# A nanobody on the helices of a hemerythrin-like protein

The starting design was a 120-residue nanobody (VHH) modelled against a helical face of a hemerythrin-like domain-containing protein from Cystobacterineae. All structures and changes in binding were computed, with none measured.

Target: MDAIAMLKQQHQEVDELFDRIQKADADERITLLGQVSEKLTLHATIEERHFYPFCMRMGIQDMVDRSLQEHAEVKQLIADILQMKRHDPRLMQDTMKLMKSVQEHVKEEENVLFPRLTSVASEGDLGTVAMEMQRTMDEMSQQELLKMAEYEGSTVMP

Starting nanobody: DVQLVESGGGLVQAGGSLRLSCAASGFTDLNWEDYWGRQAPGKGREWVSDIEWDSDRKYYASSVKGRFTISRDNAKNTLYLQMNNLKPEDTALYYCVKWTEIRLLVKLVWGQGTQVTVSS

Folding the sequences together gives this model.
Amino acid sequence: MDAIAMLKQQHQEVDELFDRIQKADADERITLLGQVSEKLTLHATIEERHFYPFCMRMGIQDMVDRSLQEHAEVKQLIADILQMKRHDPRLMQDTMKLMKSVQEHVKEEENVLFPRLTSVASEGDLGTVAMEMQRTMDEMSQQELLKMAEYEGSTVMP
Amino acid sequence: DVQLVESGGGLVQAGGSLRLSCAASGFTDLNWEDYWGRQAPGKGREWVSDIEWDSDRKYYASSVKGRFTISRDNAKNTLYLQMNNLKPEDTALYYCVKWTEIRLLVKLVWGQGTQVTVSS
């Protein structure tokens, strides 16, 4: 599985979460917003640490700079949304704004950035970047498991 | 504010050497990649070299491999490019780019550049 296929799969998973968010009640929506926020953060992290630096070497600097700006806008929306209470009247408005921003970002990547990258990058290079991305994802997941193990080992029950 | 200031450019004869510096100020996170690019007159921007935060992984454009060496001094917040055996084709405005993270926001900061002119 190469880096582009990996990112496209994550785009689909996020899109499915947004579909569920639109159909959810207030309590389920908060849970799903947490899930999509976690997936978007992980997705942005592997892009920023591995994928976009590779794009810079391949001569696609203009799109990397723009993509990072779009990441910043998405991260700010996520931060705002996660501080809202489930009945905040702005919650659904900002959720739809987040969804739209993500969808436009994904469209630009899949329709413009990925084809440009494929025209200059080898399959071997895309496989190597995918391994780097996967390693970072595994490390982040392991850090969460270690935090849970520490928490349970030191839990204070009233 | 994060700012980058390049220095060390100038006029040099072919076969000569120059050492470029990129001094960073206002940085809050040093765990990101650093990058040298160049732009020759009338041409687009070209990647030259980058270095990962751990300093063990360095990448070079094929046109400069074996002649240029990237390095970083984290105590001084300074990125370097040692350029040996310079050729007229290396004539360009050399600029650094640093990846930054401020409150989880990742951005590129671009330097203004330092001119390198290699005479034959």

Numbering is sequential along each chain and follows no antibody scheme. The binder's CDR3 laid Trp99, Leu105, Val106 and Leu108 across a patch that included target Met56, Val64, Leu68 and Ala72. CDR1 reached target Glu48, Arg49, Pro53, Met56 and Gln61, while binder Trp47, Asp50 and Tyr59 gathered around target Arg57.

Each mutant carried substitutions in the binder and was compared with the template, the best design up to that point.

## CDR3 and the surroundings of target Arg57

Carrying W99L, the binder was improved in predicted binding over the starting design. In CDR3, Trp99 had rested against target Tyr52, Pro53, Val64 and Leu68, whereas leucine kept only Pro53. Hydrogen bonds to target Gln61 and Lys75 also disappeared, but binder Leu108 now reached target Val64. The smaller side chain may have let the loop settle more comfortably. This mutant became the template.

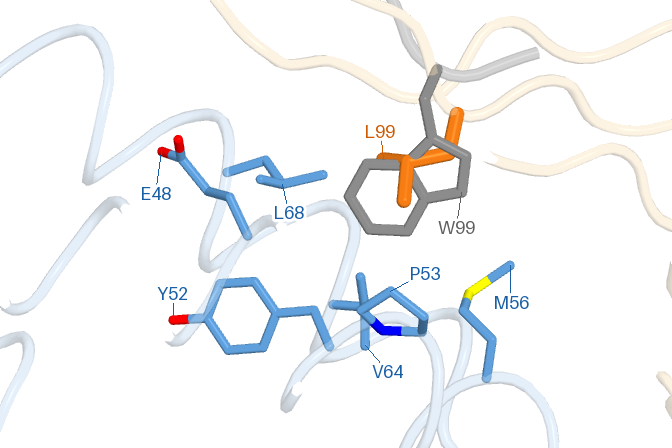
W99L is shown with the old side chain in gray, the new one in orange, and target Glu48, Tyr52, Pro53, Met56, Val64 and Leu68 in blue. These views use one predicted model apiece and draw its polar contacts as dashes; the description keeps to bonds found in a majority of the models.

Per the model, binding after E52N moved neither up nor down. Glu52 in CDR2 had only grazed target Arg57, and asparagine found no lasting partner, so the negative charge seemed to add little. The template was kept.

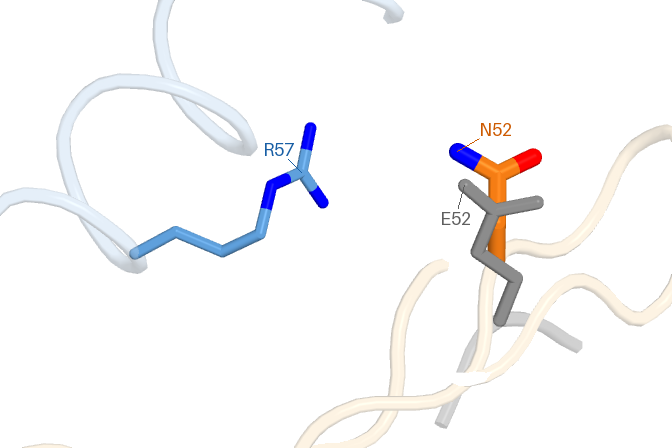
E52N is shown beside target Arg57.

Given Y59T+V106T+L108F, the model expected greatly diminished binding. Binder Tyr59 had lain against target Arg57, Val106 against target Glu48 and Leu68, and Leu108 against target Met56, Val64, Asp65 and Leu68. The mutant could not be placed reliably and was dropped, with no way to apportion blame among its substitutions.

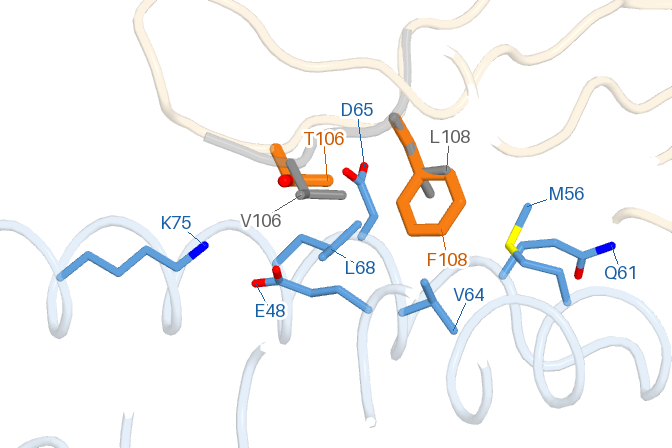
L108F and V106T are overlaid on the template's pose, near target Glu48, Met56, Val64 and Leu68.

With L108G, the binder was severely impaired in predicted binding, and no dependable pose emerged. Glycine has no side chain to cover target Met56, Val64 and Leu68, and it makes a loop more flexible. Either effect could have caused the loss, and Leu108 stayed.

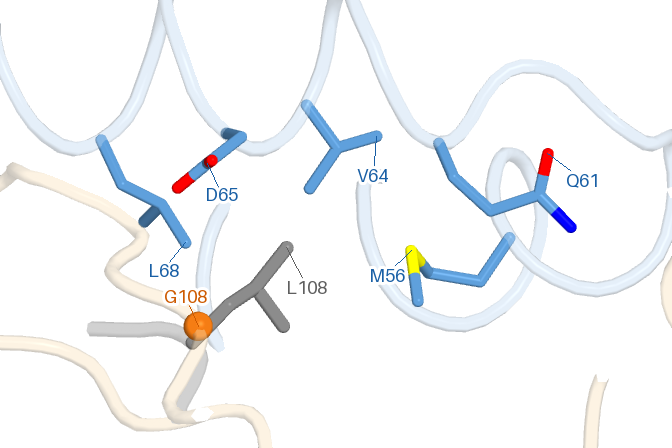
L108G is overlaid on the template's pose, among target Met56, Gln61, Val64, Asp65 and Leu68.

Modelled binding after D50T+V97D fell steeply. Asp50 in CDR2 had formed a salt bridge with target Arg57, and Val97 in CDR3 had brushed target Met56. The mutant's placement was uncertain, and it was discarded. Losing the charge pair and putting a carboxylate beside a nonpolar methionine were both plausible costs, but neither was tested alone.

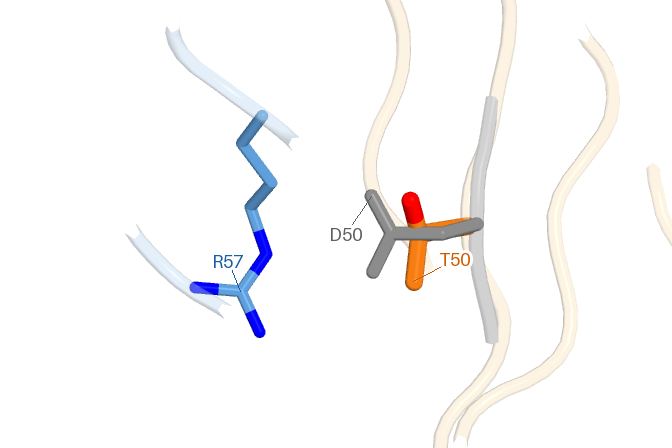
D50T is overlaid on the template's pose, beside target Arg57.

Given V97W, the model expected much weaker binding. Although binder Val97 had made only light contact with target Met56, the tryptophan mutant had no trustworthy pose. The base of CDR3 probably lacked room for so large a ring, and valine was retained.

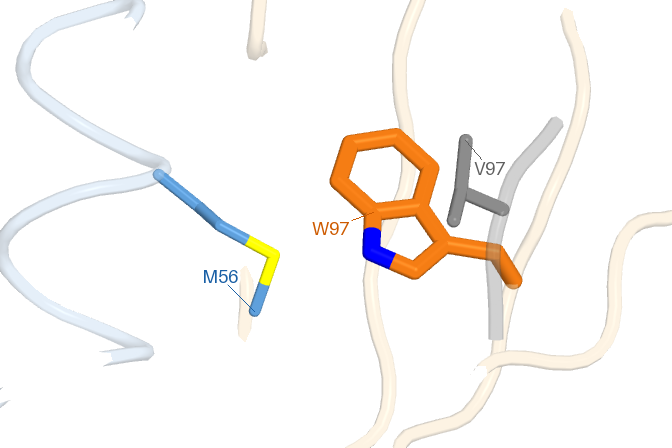
V97W is shown beside target Met56.

Carrying L108Y, the binder was heavily impaired in predicted binding. It could not be positioned with confidence, so the template stood. Since glycine had also fared badly, the patch around target Met56, Val64 and Leu68 appeared to suit a medium-sized aliphatic side chain better than either a gap or a long ring with a polar tip.

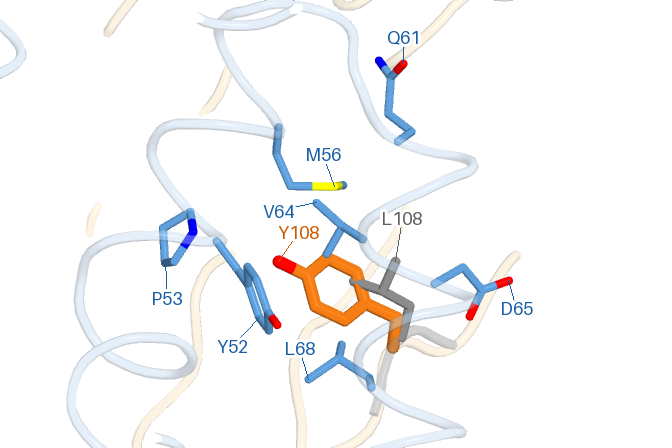
L108Y is overlaid on the template's pose, with target residues including Met56, Val64, Asp65 and Leu68.

## CDR1 and CDR2 near target Pro53 and Glu132

Per the model, binding after E33Y moved upward. In the template, Glu33 of CDR1 had formed a salt bridge with target Arg57. Tyrosine instead lay against target Pro53 and Met56 and hydrogen-bonded to the Pro53 backbone. Aromatic rings sit well on proline, which may explain the gain.

Elsewhere, binder Tyr35 recovered its hydrogen bond to target Gln61, and binder Leu99 reached target Leu68. Against that, the binder's Asp50 lost packing with target Arg57, its Trp110 lost a hydrogen bond to target Asp65, and its Glu52 came near the like-charged target Glu132. E33Y was carried forward.

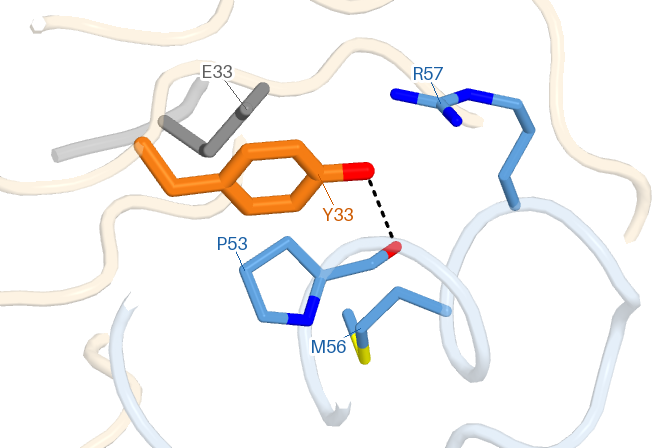
E33Y is shown with target Pro53, Met56 and Arg57.

Given R57S, the model expected sharply diminished binding. The binder's own Arg57, in CDR2, had formed a salt bridge with target Glu132, while serine made no persistent contact. The substitution removed both a charge and a long side chain, and either might have mattered. Arginine was kept.

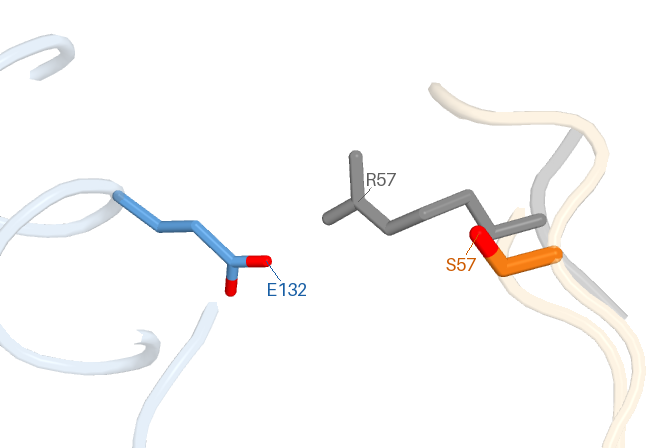
The binder's R57S is shown with target Glu132.

Carrying T28I+N31T+E52K, the binder was improved in predicted binding. Binder positions 28 and 31 had no stable target contact before or after. In this template, binder Glu52 had paired with target Arg57 but also sat near target Glu132, whereas lysine merely skimmed target His50. Relief of repulsion may have helped, though no substitution was isolated. The mutant became the template even though binder Tyr33 and Tyr35 lost their hydrogen bonds and Tyr33 left target Met56.

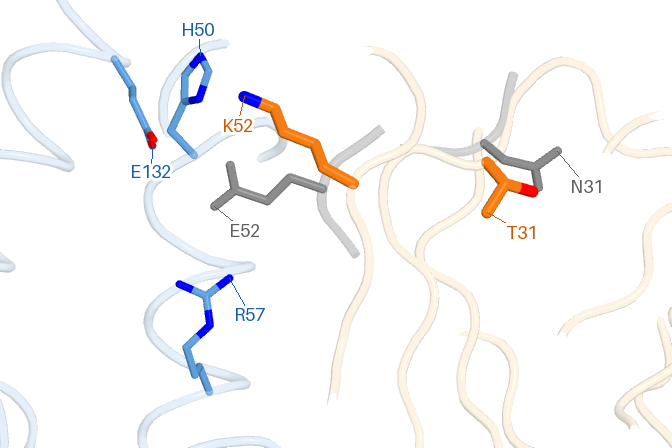
E52K and N31T are shown with target His50, Arg57 and Glu132.

Computed binding after K52F+W53V rose. Binder Phe52 settled against target Pro53, replacing lysine's faint contact with target His50, while binder position 53 held no lasting contact in either form. Binder Trp32 gained packing and a hydrogen bond to the backbone at target Glu48, and Tyr33 regained its bond to target Pro53, although CDR3 gave up some contact with target Lys75 and Leu68. The substitutions were carried forward together, their separate contributions unknown.

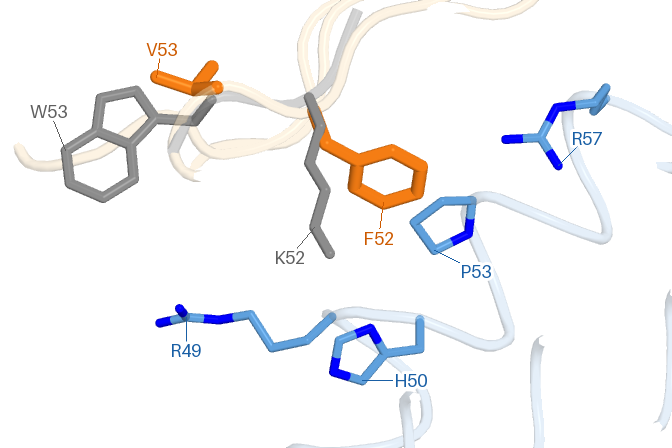
K52F and W53V are shown with target Arg49, His50, Pro53 and Arg57.

## Along the face from target Glu48 to Gln61

Given L30R+Y33I+V106T, the model expected diminished binding. Binder Arg30 lost leucine's light touch on target Arg49. Ile33 still met target Pro53, but it lacked tyrosine's hydrogen bond and its reach to Met56. Thr106 kept valine's contact with target Glu48, added a hydrogen bond to it and touched target Leu68. Meanwhile, binder Trp32 let go of Glu48, and Tyr35 lost its bond to target Gln61, which had reappeared in this template. The CDR1 losses may have outweighed the gains, and the mutant was set aside.

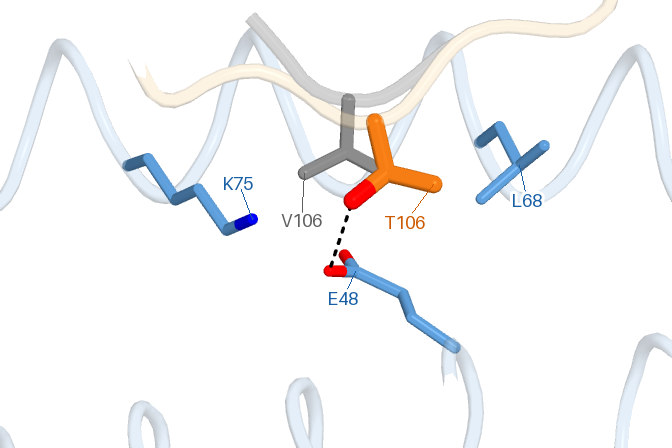
V106T is shown with target Glu48, Leu68 and Lys75.

With Y35F, the binder was essentially unchanged in predicted binding. Phenylalanine stayed against target Met56 and replaced the hydrogen bond to target Gln61 with simple packing, suggesting that the ring mattered more than its hydroxyl. The template kept Tyr35.

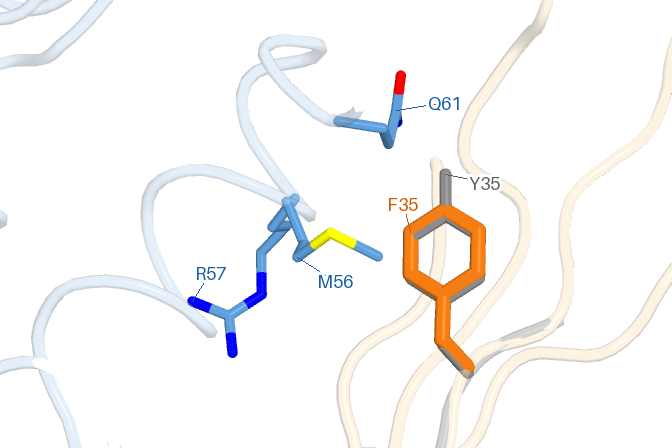
Y35F is shown with target Met56, Arg57 and Gln61.

Per the model, binding after R57Y held about level. The salt bridge from binder Arg57 to target Glu132 vanished, and tyrosine formed no steady replacement. Loss of that bridge alone therefore could not readily explain the serine result. Side-chain bulk may have mattered, or the intervening substitutions may have made the bridge dispensable. The template was retained.

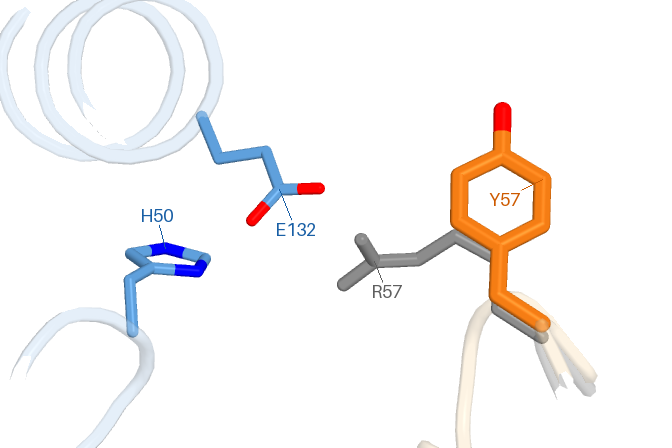
The binder's R57Y is shown with target His50 and Glu132.

Given F52I, the model expected roughly unaltered binding. Binder Phe52 had pressed against target Pro53, while isoleucine only brushed target Pro53 and Arg57. An aromatic ring was apparently unnecessary here, a caution against crediting the earlier gain to its packing. Phe52 remained.

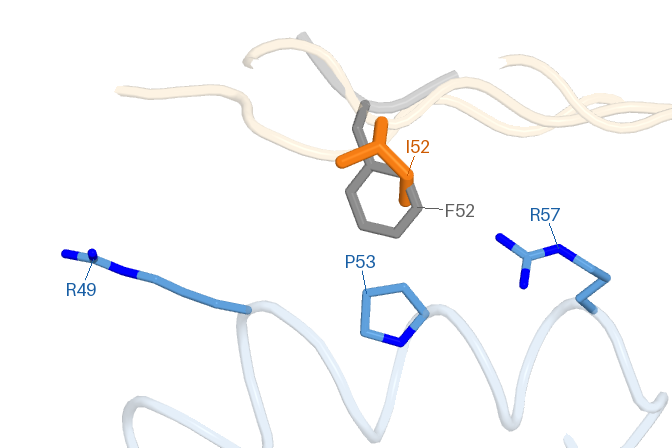
F52I is shown with target Arg49, Pro53 and Arg57.

Carrying Y33R, the binder was greatly impaired in predicted binding. Binder Tyr33 had covered target Pro53 and Met56 and bonded to the backbone, but the arginine mutant had no reliable pose and was dropped. Losing the ring and bringing a positive charge near target Arg49 and Arg57 were both possible causes.

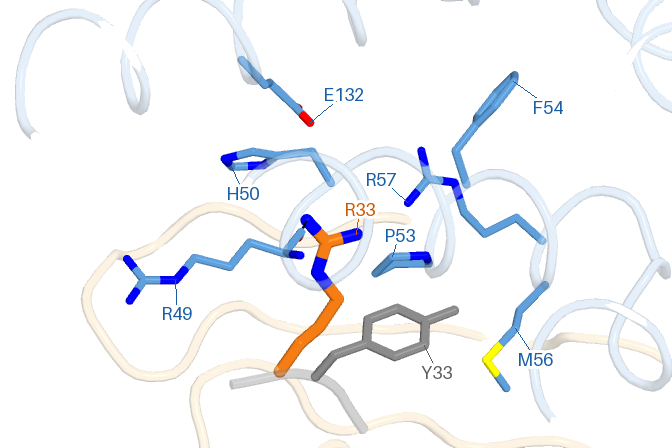
Y33R is shown with target residues including Arg49, Pro53, Met56 and Arg57.

Modelled binding after W32K+Y35D+L105M moved far downward. Binder Trp32 had lain on target Glu48 and Arg49, whereas lysine put a like charge beside that arginine. Asp35 scarcely reached target Met56 and lacked tyrosine's bond to Gln61. Met105 kept leucine's contact with target Ala72 and added Lys75, but binder Tyr33, Val97 and Leu99 lost interactions with target Pro53 or Met56. Exchanging CDR1 rings for charges was a likely cause, though no substitution was tested separately. The mutant was not kept.

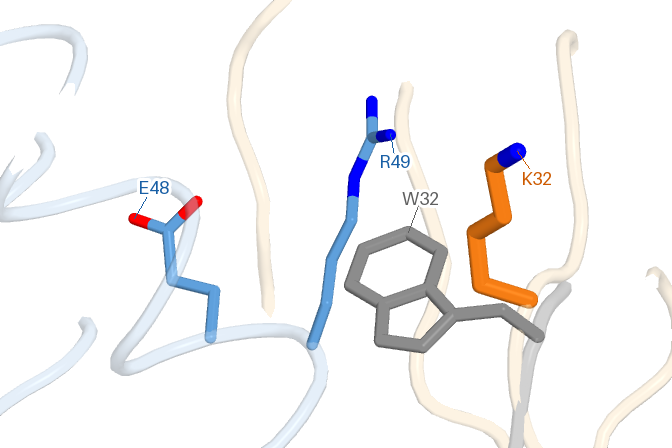
W32K is shown with target Glu48 and Arg49.

## The interface as a whole

The best design carried T28I+N31T+E33Y+E52F+W53V+W99L. Its predicted binding was far better than the starting design's, and its interface was modelled with confidence.

Final nanobody: DVQLVESGGGLVQAGGSLRLSCAASGFIDLTWYDYWGRQAPGKGREWVSDIFVDSDRKYYASSVKGRFTISRDNAKNTLYLQMNNLKPEDTALYYCVKLTEIRLLVKLVWGQGTQVTVSS

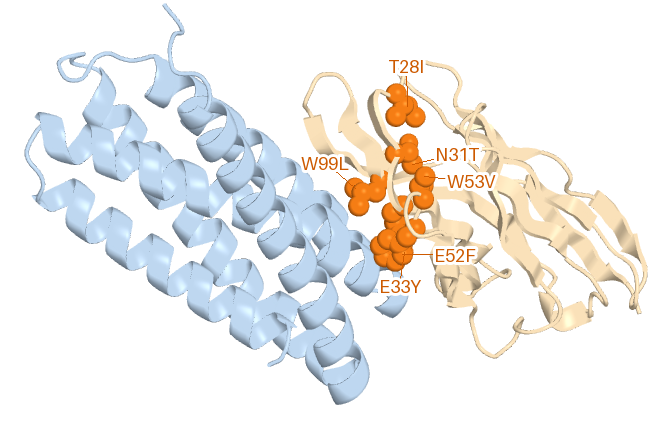
The final complex is shown with the target in pale blue, the binder in pale orange and the side chains that differ from the start as orange spheres.

The predictions favored a binder that covered target Pro53, Met56, Val64 and Leu68 with well-fitted, largely nonpolar side chains. In CDR3, that meant leucine at 108, compact valine at 97, and leucine over tryptophan at 99. In CDR1, it meant tyrosine at 33 and either tyrosine or phenylalanine at 35. Binder Trp32 against target Glu48 and Arg49, and binder Asp50 and Tyr59 against target Arg57, also looked worth keeping, although they were changed only in combinations. Binder position 52 was tolerant, while binder position 57 did well with arginine or tyrosine.

The predictions argued against glycine or tyrosine at binder position 108, tryptophan at 97, serine at 57 and arginine at 33. Less directly, they discouraged aspartates facing target Met56 and a positive charge beside target Arg49.